Researcher: The binder, a nanobody, covers a face of beta strands and the adjoining loops on a KTSC domain-containing protein from Pedobacter.

The target sequence is MPSTAIAKIAYDKENEILMIEFQSGKIYYYMDVPEGVYLTLKTTRSKGGYFNKYIKGNYEFEELNLQ

The starting nanobody is QVQLVESGGGLVQPGGSLRLSCAASGFDFDNSGMNWVRQPPGKGLEWVSGIGPIRNAKTYADSVEGRFTIIRDNDKKMVYLQMTSLKTEDTAVYYCAKDKRPGGLSFGDDFDFDSEGQGTQVTVSS

Predicted complex (target, then binder):
């Protein structure tokens, strides 16, 4: 699991889905993530640190699998 | 071959509404991410919104969030963009685009923009 290297983030406000692409190219959808968590991740200087402390292990997630 | 046909553009006053349509064919639409991009006069392409096949995940550019809604209809192979509270800054040619990856990402930076489409002109002017 990439621990610190976030490449891109996106957020679906209606469905509360936080989408993260890591530098590895792996993409994860995190469910039921409040907008405040997304906004903090978006603006923080240490995105990997914030992710590891407040997001990783705190929300149900799916890894995006290509069909 | 991939075909994307946009329609529904027009002239509207600021504060008005329009609904754009995109008819899709020639690919596995149901498992593709779909996007709207626009080209304002004299400028490059700007990503507007995306919708993924997984969980109907939707994303919007900051400039349109709260005003635009992206919709997909897999039965009709259609994508729509419901635009409200239109501003003069929204004036552009609007194109729908297929995401490059099967399974699709709505991050707005990977899309398959086909030059065969003509786009649909939206003009917001008083």
């Amino acid at each position: 699991m990439p621990s610190t290297a976030i490449a891109k983030i996106a957020y679906d406000k209606e469905n509360e889905i936080l989408m993260i692409e890591f530098q590895s190219g792996k993409i994860y959808y995190y469910m039921d993530v409040p907008e405040g968590v997304y906004l903090t991740l978006k603006t923080t200087r240490s995105k990997g640190g914030y992710f590891n402390k407040y997001i990783k292990g705190n929300y149900e997630f799916e890894e995006l699998n290509l069909q | 071959q991939v075909q994307l046909v946009e329609s529904g553009g027009g002239l509207v006053q600021p504060g008005g509404s329009l609904r754009l349509s995109c008819a899709a064919s020639g690919f596995d639409f149901d498992n593709s991410g779909m996007n709207w991009v626009r080209q304002p006069p004299g400028k490059g392409l700007e990503w507007v919104s995306g919708i993924g096949p997984i969980r109907n995940a939707k994303t919007y550019a900051d400039s349109v969030e709260g005003r635009f809604t992206i919709i997909r209809d897999n039965d009709k192979k259609m994508v729509y963009l419901q635009m409200t509270s239109l501003k003069t800054e929204d004036t552009a040619v609007y194109y729908c685009a297929k995401d490059k990856r099967p399974g699709g990402l709505s991050f707005g930076d990977d899309f398959d923009f086909d030059s065969e489409g003509q786009g649909t002109q939206v003009t917001v002017s008083s």

What is that surface like?

Modeller: It has a largely hydrophobic patch, including Ala10, Ile17, Met19, Tyr29 and Leu64, alongside the charged Lys8, Asp12, Glu21 and Glu62. Numbering runs sequentially along each chain, without an antibody scheme. Nothing here is measured in a lab: structures and outcomes alike are computed.

Researcher: Any binding benefit from I54L, R55Y and K58I together?

Modeller: None, they are a predicted liability. In the starting nanobody, Ile54 rests on the target's Tyr29 and Leu64, while Arg55 and Lys58 form salt bridges with the target's Glu62 and Glu14. The variant cannot be placed reliably. Removing two paired positive charges is a plausible cause, and the starting design remains the parent sequence.

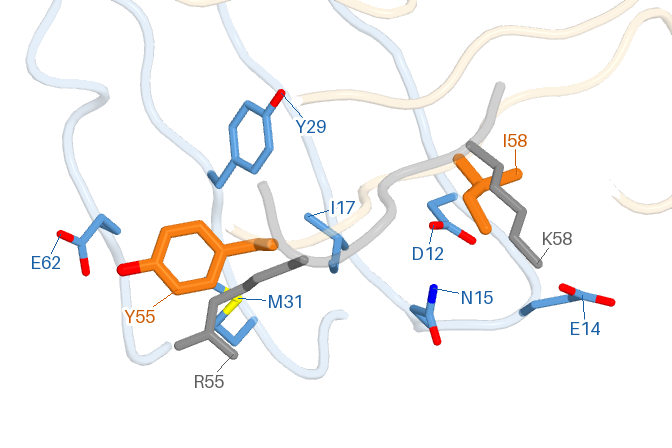
R55Y and K58I near target Asp12, Glu14 and Glu62, with old side chains gray, new ones orange and target residues blue. Throughout, dashed lines are the polar contacts of just the one model drawn; the text counts only contacts that most of the models share.

Researcher: Is the variant with I54V and P102R a gain or a loss for binding?

Modeller: A predicted gain. The binder's Val54, one carbon smaller than isoleucine, still sits against the target's Tyr29 and Leu64. Its Arg102 grazes the target's Leu66, as proline does, and also Gln67. Such similar contacts don't explain the gain. Both edits enter the parent sequence.

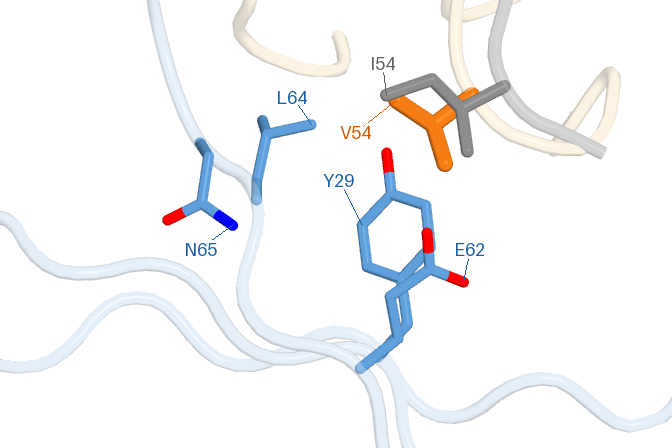
I54V beside target Tyr29, Glu62 and Leu64.

Researcher: What's the binding outcome of F107G?

Modeller: A computed improvement, and the edit is kept. The binder's Phe107 lies across the target's Lys8, Ile9, Ala10, Met19, Glu21 and Ile27, whereas glycine only brushes Ala10. Salt bridges to the target's Glu14 and Lys8 also go, but the binder's Val54, Ala57 and Arg101 gain packing on target Glu62, Ile17 and Glu21, respectively. Perhaps a flexible residue without the ring lets the rest settle better.

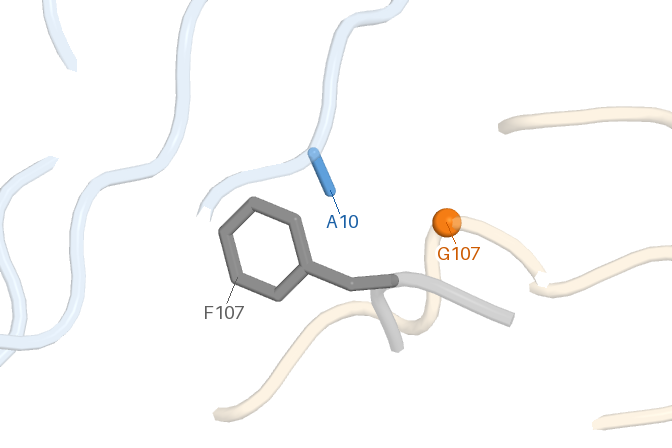
F107G near target Ala10, with the old binder laid onto the new pose.

Researcher: Is the variant with A57G, L105I and D110A worse at binding than the parent sequence?

Modeller: Yes, far worse in the prediction, so it is dropped. The parent's Ala57 nestles against the target's Ile17 and Tyr29, Leu105 covers target Ala10 and Met19, and Asp110 skims target Lys8. The variant has no dependable pose. Disturbed hydrophobic packing may be responsible, though this variant can't separate the edits.

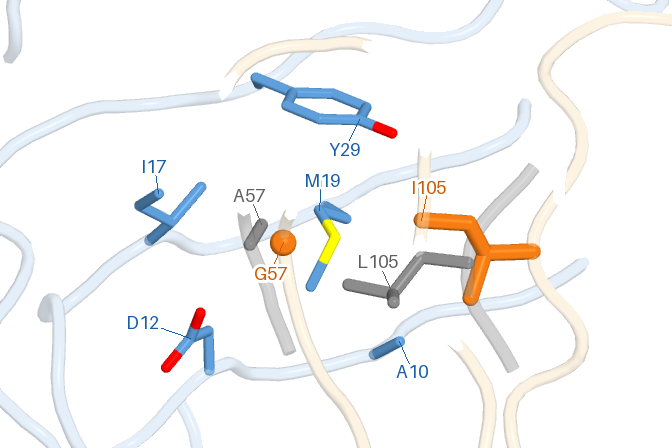
L105I and A57G with target Ala10, Ile17, Met19 and Tyr29.

Researcher: Are D99G, R101W and R102N bad news for binding?

Modeller: Yes, very bad news as modelled. The parent's Arg101 forms a salt bridge with the target's Glu21, which tryptophan cannot do. Its Arg102 leans on target Leu66, and Asp99 just reaches target Lys8. No clear placement emerges for the variant, so blaming the lost bridge is an inference. The parent sequence stands.

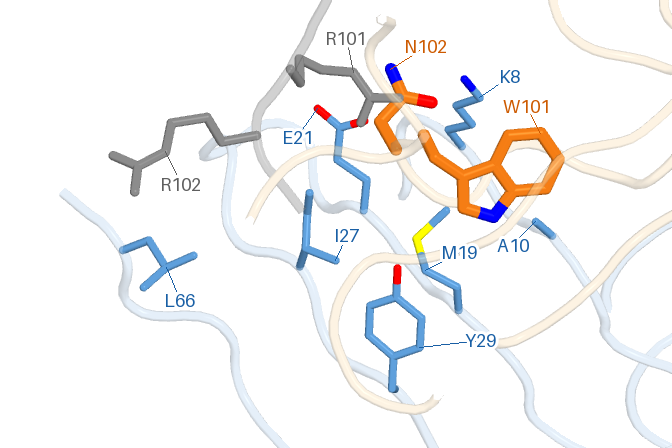
R101W and R102N near target Lys8, Glu21 and Leu66, with the variant laid onto the earlier pose.

Researcher: Any binding benefit from N56L, R101H and G103L?

Modeller: None, they are a large predicted liability and are discarded. The parent's Asn56 only grazes the target's Asp12 and Asn15, but Arg101 pairs with target Glu21, and Gly103 makes a backbone hydrogen bond to target Tyr29. The new pose is uncertain. Histidine is short and mostly neutral, and leucine may restrict a backbone that needs glycine's freedom.

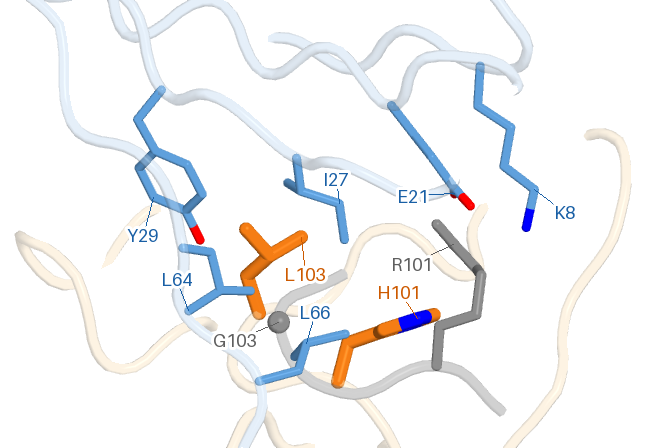
G103L and R101H with target Glu21, Ile27 and Tyr29.

Researcher: Is the variant with V54A, N56T and L105G a gain or a loss?

Modeller: A large computed loss, so the parent sequence is unchanged. The binder's Val54 meets target Tyr29 and Glu62, and its Leu105 meets target Ala10 and Met19, while its Asn56 is peripheral. The variant finds no reliable position, plausibly because trimming both hydrophobic side chains leaves too little to cover the patch.

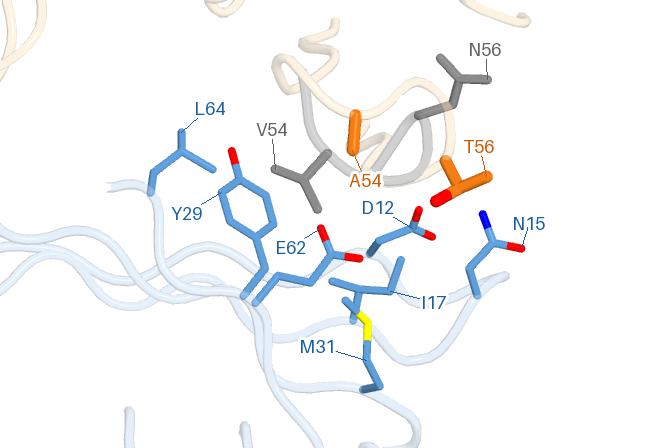
V54A and N56T near target Asp12, Asn15, Tyr29 and Glu62, with the variant laid onto the earlier pose.

Researcher: What's the binding outcome of V54H, R102P and G107F?

Modeller: A predicted reduction, and none is kept. The binder's His54 retains packing on target Tyr29 and hydrogen-bonds to Glu62. Its restored Phe107 spreads over the strands again, while Pro102 has only a light touch on target Leu66. The pose shifts, and the binder's Ala57 loses target Ile17 while Gly103 loses its bond to Tyr29. Those losses may outweigh the regained salt bridges to target Glu14 and Lys8.

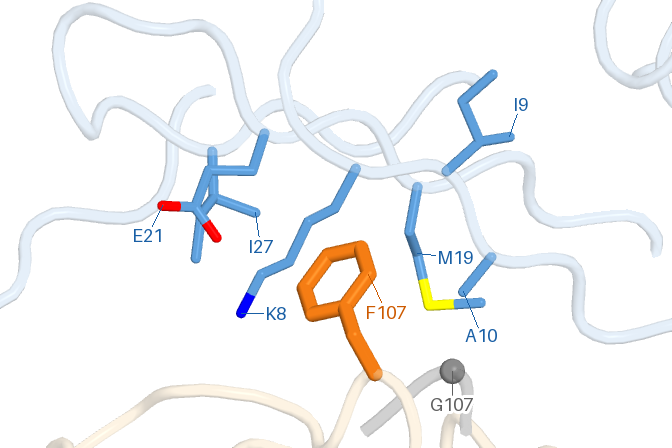
G107F over target Lys8, Ala10, Met19 and Glu21, with the old binder laid onto the new pose.

Researcher: Is the variant with G107P and D110I worse at binding than the parent sequence?

Modeller: Yes, it is expected to be far worse, and it is set aside. The binder's Pro107 sits more snugly on target Ala10 than glycine does, while Ile110 gives up aspartate's faint contact with target Lys8. These small changes hardly explain the drop, though proline may stiffen the loop unfavorably.

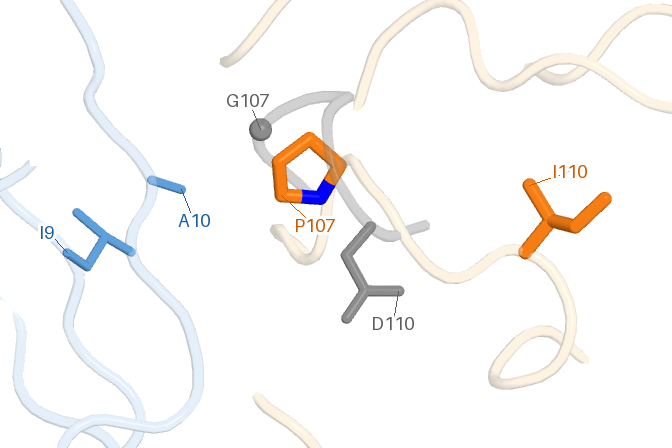
G107P and D110I with target Ile9 and Ala10.

Researcher: Are N31D, R101K and G103S bad news for binding?

Modeller: Yes, the predicted loss is large, and they are dropped. The parent's Asn31 rests on target Leu66, while Arg101 and Gly103 hold target Glu21 and Tyr29. The variant has no trustworthy pose. Lysine preserves the charge, so arginine's reach or glycine's flexibility may matter, but the new aspartate could also be responsible.

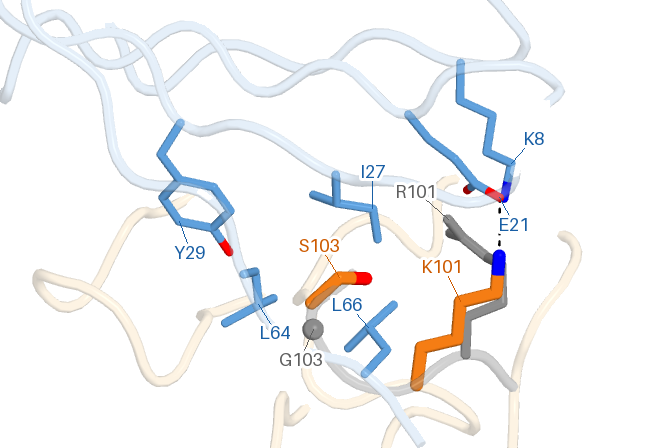
R101K and G103S with target Lys8, Glu21 and Tyr29.

Researcher: Any binding benefit from G52S?

Modeller: None, it's a computed liability, so glycine stays. The binder's Gly52 scarcely meets target Tyr29, whereas serine packs against it and forms a hydrogen bond. Packing on target Met19 and Ile27 grows too. The contacts don't explain the loss, although strain from fitting in a side chain is possible.

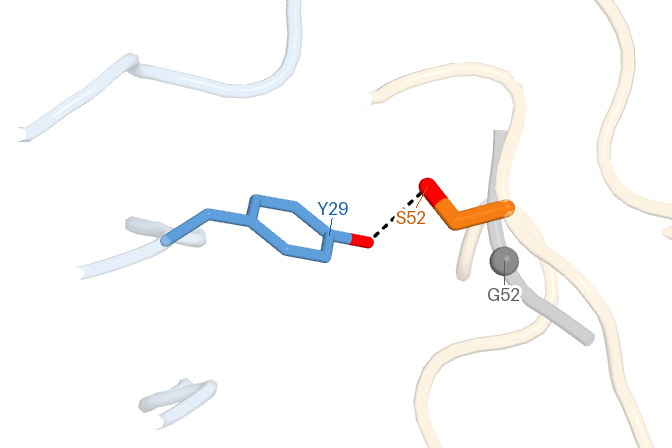
G52S beside target Tyr29.

Researcher: Is the variant with N56R and D110E a gain or a loss?

Modeller: A predicted loss, and neither edit is kept. The binder's Arg56, like asparagine, only skims target Asp12 and Asn15. Its Glu110, longer than aspartate, turns a faint contact with target Lys8 into a salt bridge. That looks favorable, so the contacts leave this result unexplained.

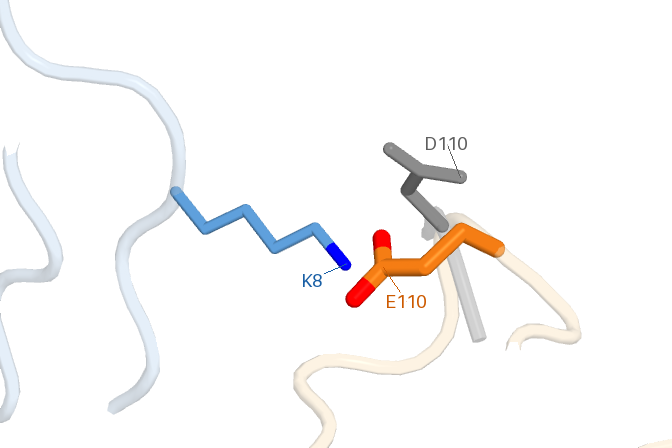
D110E beside target Lys8.

Researcher: What's the binding outcome of D28T, S32Y and K58R?

Modeller: A modelled improvement, and all three join the parent sequence. Binder positions 28 and 32 have no consistent target contact before or after, and Arg58 retains lysine's backbone hydrogen bond to target Asp12. Elsewhere, the binder's Asn31 and Arg102 settle onto target Leu64, and Gly104 adds a backbone hydrogen bond to target Tyr29, though Val54 leaves target Glu62. The benefit may come indirectly, through loop shape.

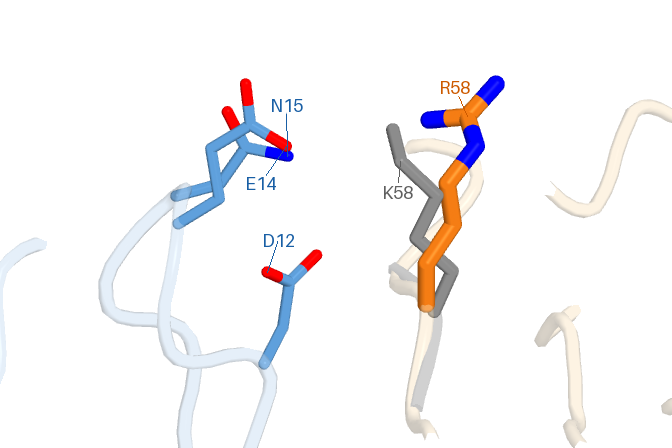
K58R near target Asp12, Glu14 and Asn15.

Researcher: Is the variant with N56D, D110P and F111S worse at binding than the parent sequence?

Modeller: No, it's predicted to be better, and all three carry forward. Binder residue 56 still just grazes target Asp12. The binder's Pro110 loses a faint contact with target Lys8, but Ser111 hydrogen-bonds to that lysine, where phenylalanine has no lasting contact. The binder's Asp109 and Asp112 also gain salt bridges to it. The loop seems to rearrange around the positive charge, though no single edit can be credited.

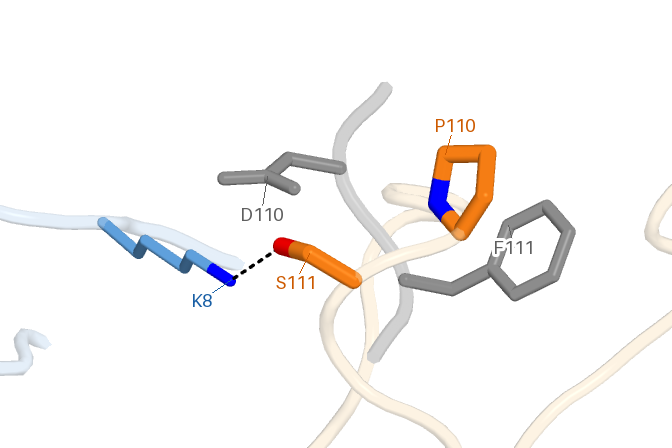
F111S and D110P near target Lys8, with the old binder laid onto the new pose.

Researcher: Is V54T bad news for binding?

Modeller: Yes, very bad news in the prediction, so valine stays. The binder's Val54 lies against target Tyr29 and Leu64, and with threonine the nanobody has no convincing placement. Threonine has nearly the same shape but swaps a methyl for a hydroxyl, which suggests that this spot needs a nonpolar surface.

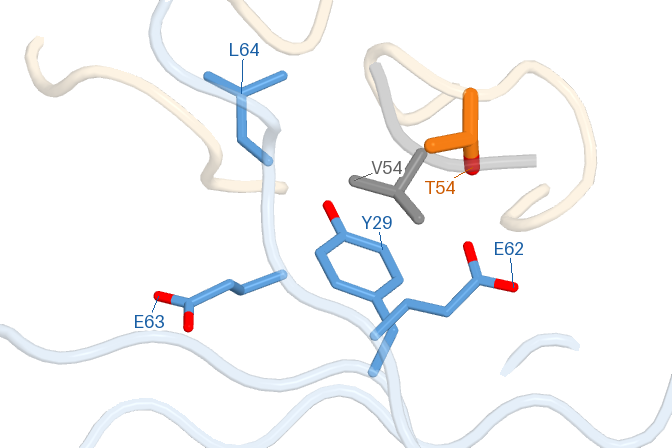
V54T near target Tyr29, Glu62 and Leu64, with the variant laid onto the earlier pose.

Researcher: Any binding benefit from L105I?

Modeller: None, it's a large predicted liability, and leucine stays. The binder's Leu105 covers target Ala10, Met19 and Tyr29, while isoleucine contacts Met19, Ile20 and Glu21. The binder's Asn31, Ala57 and Arg101 also lose their packing on target Leu64, Ile17 and Ile27. Isoleucine branches closer to the backbone, so shape probably matters here as well as hydrophobicity.

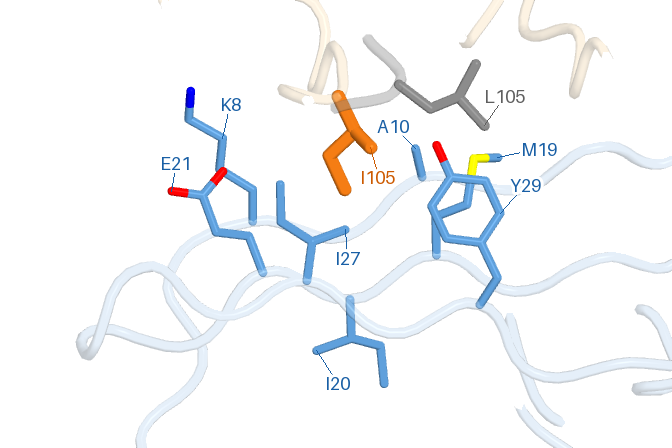
L105I among target Ala10, Met19, Ile20, Glu21 and Tyr29.

Researcher: Is the variant with R58K, L105I and G107P a gain or a loss?

Modeller: A large computed loss, and it is discarded. The binder's Lys58 keeps the backbone bond to target Asp12, and Pro107 presses on target Ala10. However, Ile105 leaves target Ala10 and Tyr29 for Lys8, Ile9 and Ile27, retaining Met19, and the binder's Gly103 loses its bond to Tyr29. Given its effect alone, L105I could account for this.

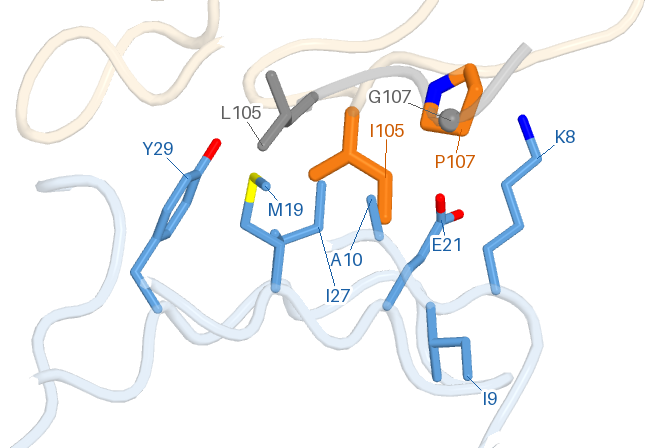
L105I and G107P with target Lys8, Ala10, Met19, Ile27 and Tyr29.

Researcher: What's the binding outcome of V54T with R58K?

Modeller: A large predicted reduction, leaving the parent sequence in place. The parent's Val54 contacts target Tyr29 and Leu64, and Arg58 bonds to target Asp12, but the variant's pose is unresolved. Lysine supports that backbone bond in other designs, so the polar threonine, damaging by itself, is the likelier cause.

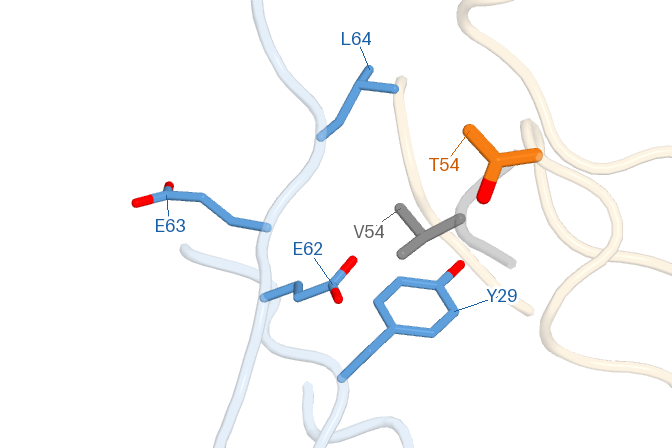
V54T with target Tyr29, Glu62 and Leu64, the variant laid onto the earlier pose.

Researcher: Which design is best overall?

Modeller: The one carrying D28T, S32Y, I54V, N56D, K58R, P102R, F107G, D110P and F111S. It is predicted to bind far better than the start, with a confidently modelled interface.

Its sequence is QVQLVESGGGLVQPGGSLRLSCAASGFTFDNYGMNWVRQPPGKGLEWVSGIGPVRDARTYADSVEGRFTIIRDNDKKMVYLQMTSLKTEDTAVYYCAKDKRRGGLSGGDPSDFDSEGQGTQVTVSS

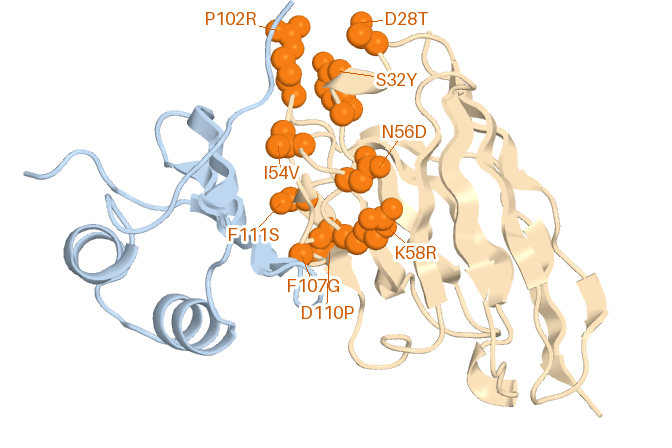
The whole final complex, with the target pale blue, the binder pale orange and side chains that differ from the start as orange spheres.

Researcher: What does this target want from a binder?

Modeller: The predictions favor closely fitted nonpolar side chains on the hydrophobic patch: the binder's Val54 on target Tyr29 and Leu64, Ala57 on target Ile17 and Tyr29, and Leu105 on target Ala10, Met19 and Tyr29. Glycines at binder positions 103 and 104 offer backbone hydrogen bonds to that same tyrosine.

Around the patch, they favor complementary polar groups. The binder's Arg55 and Arg101 pair with target Glu62 and Glu21, its Arg58 makes a backbone bond to target Asp12, and its Asp109, Ser111 and Asp112 gather around target Lys8. Support for these comes from contacts and combined edits, so it is less direct.

The clearest things to avoid are a polar side chain at binder position 54, isoleucine at 105, serine at 52 and a bulky ring at 107, where glycine is preferred. At both 52 and 107, the residue that touches more of the target gives weaker predicted binding.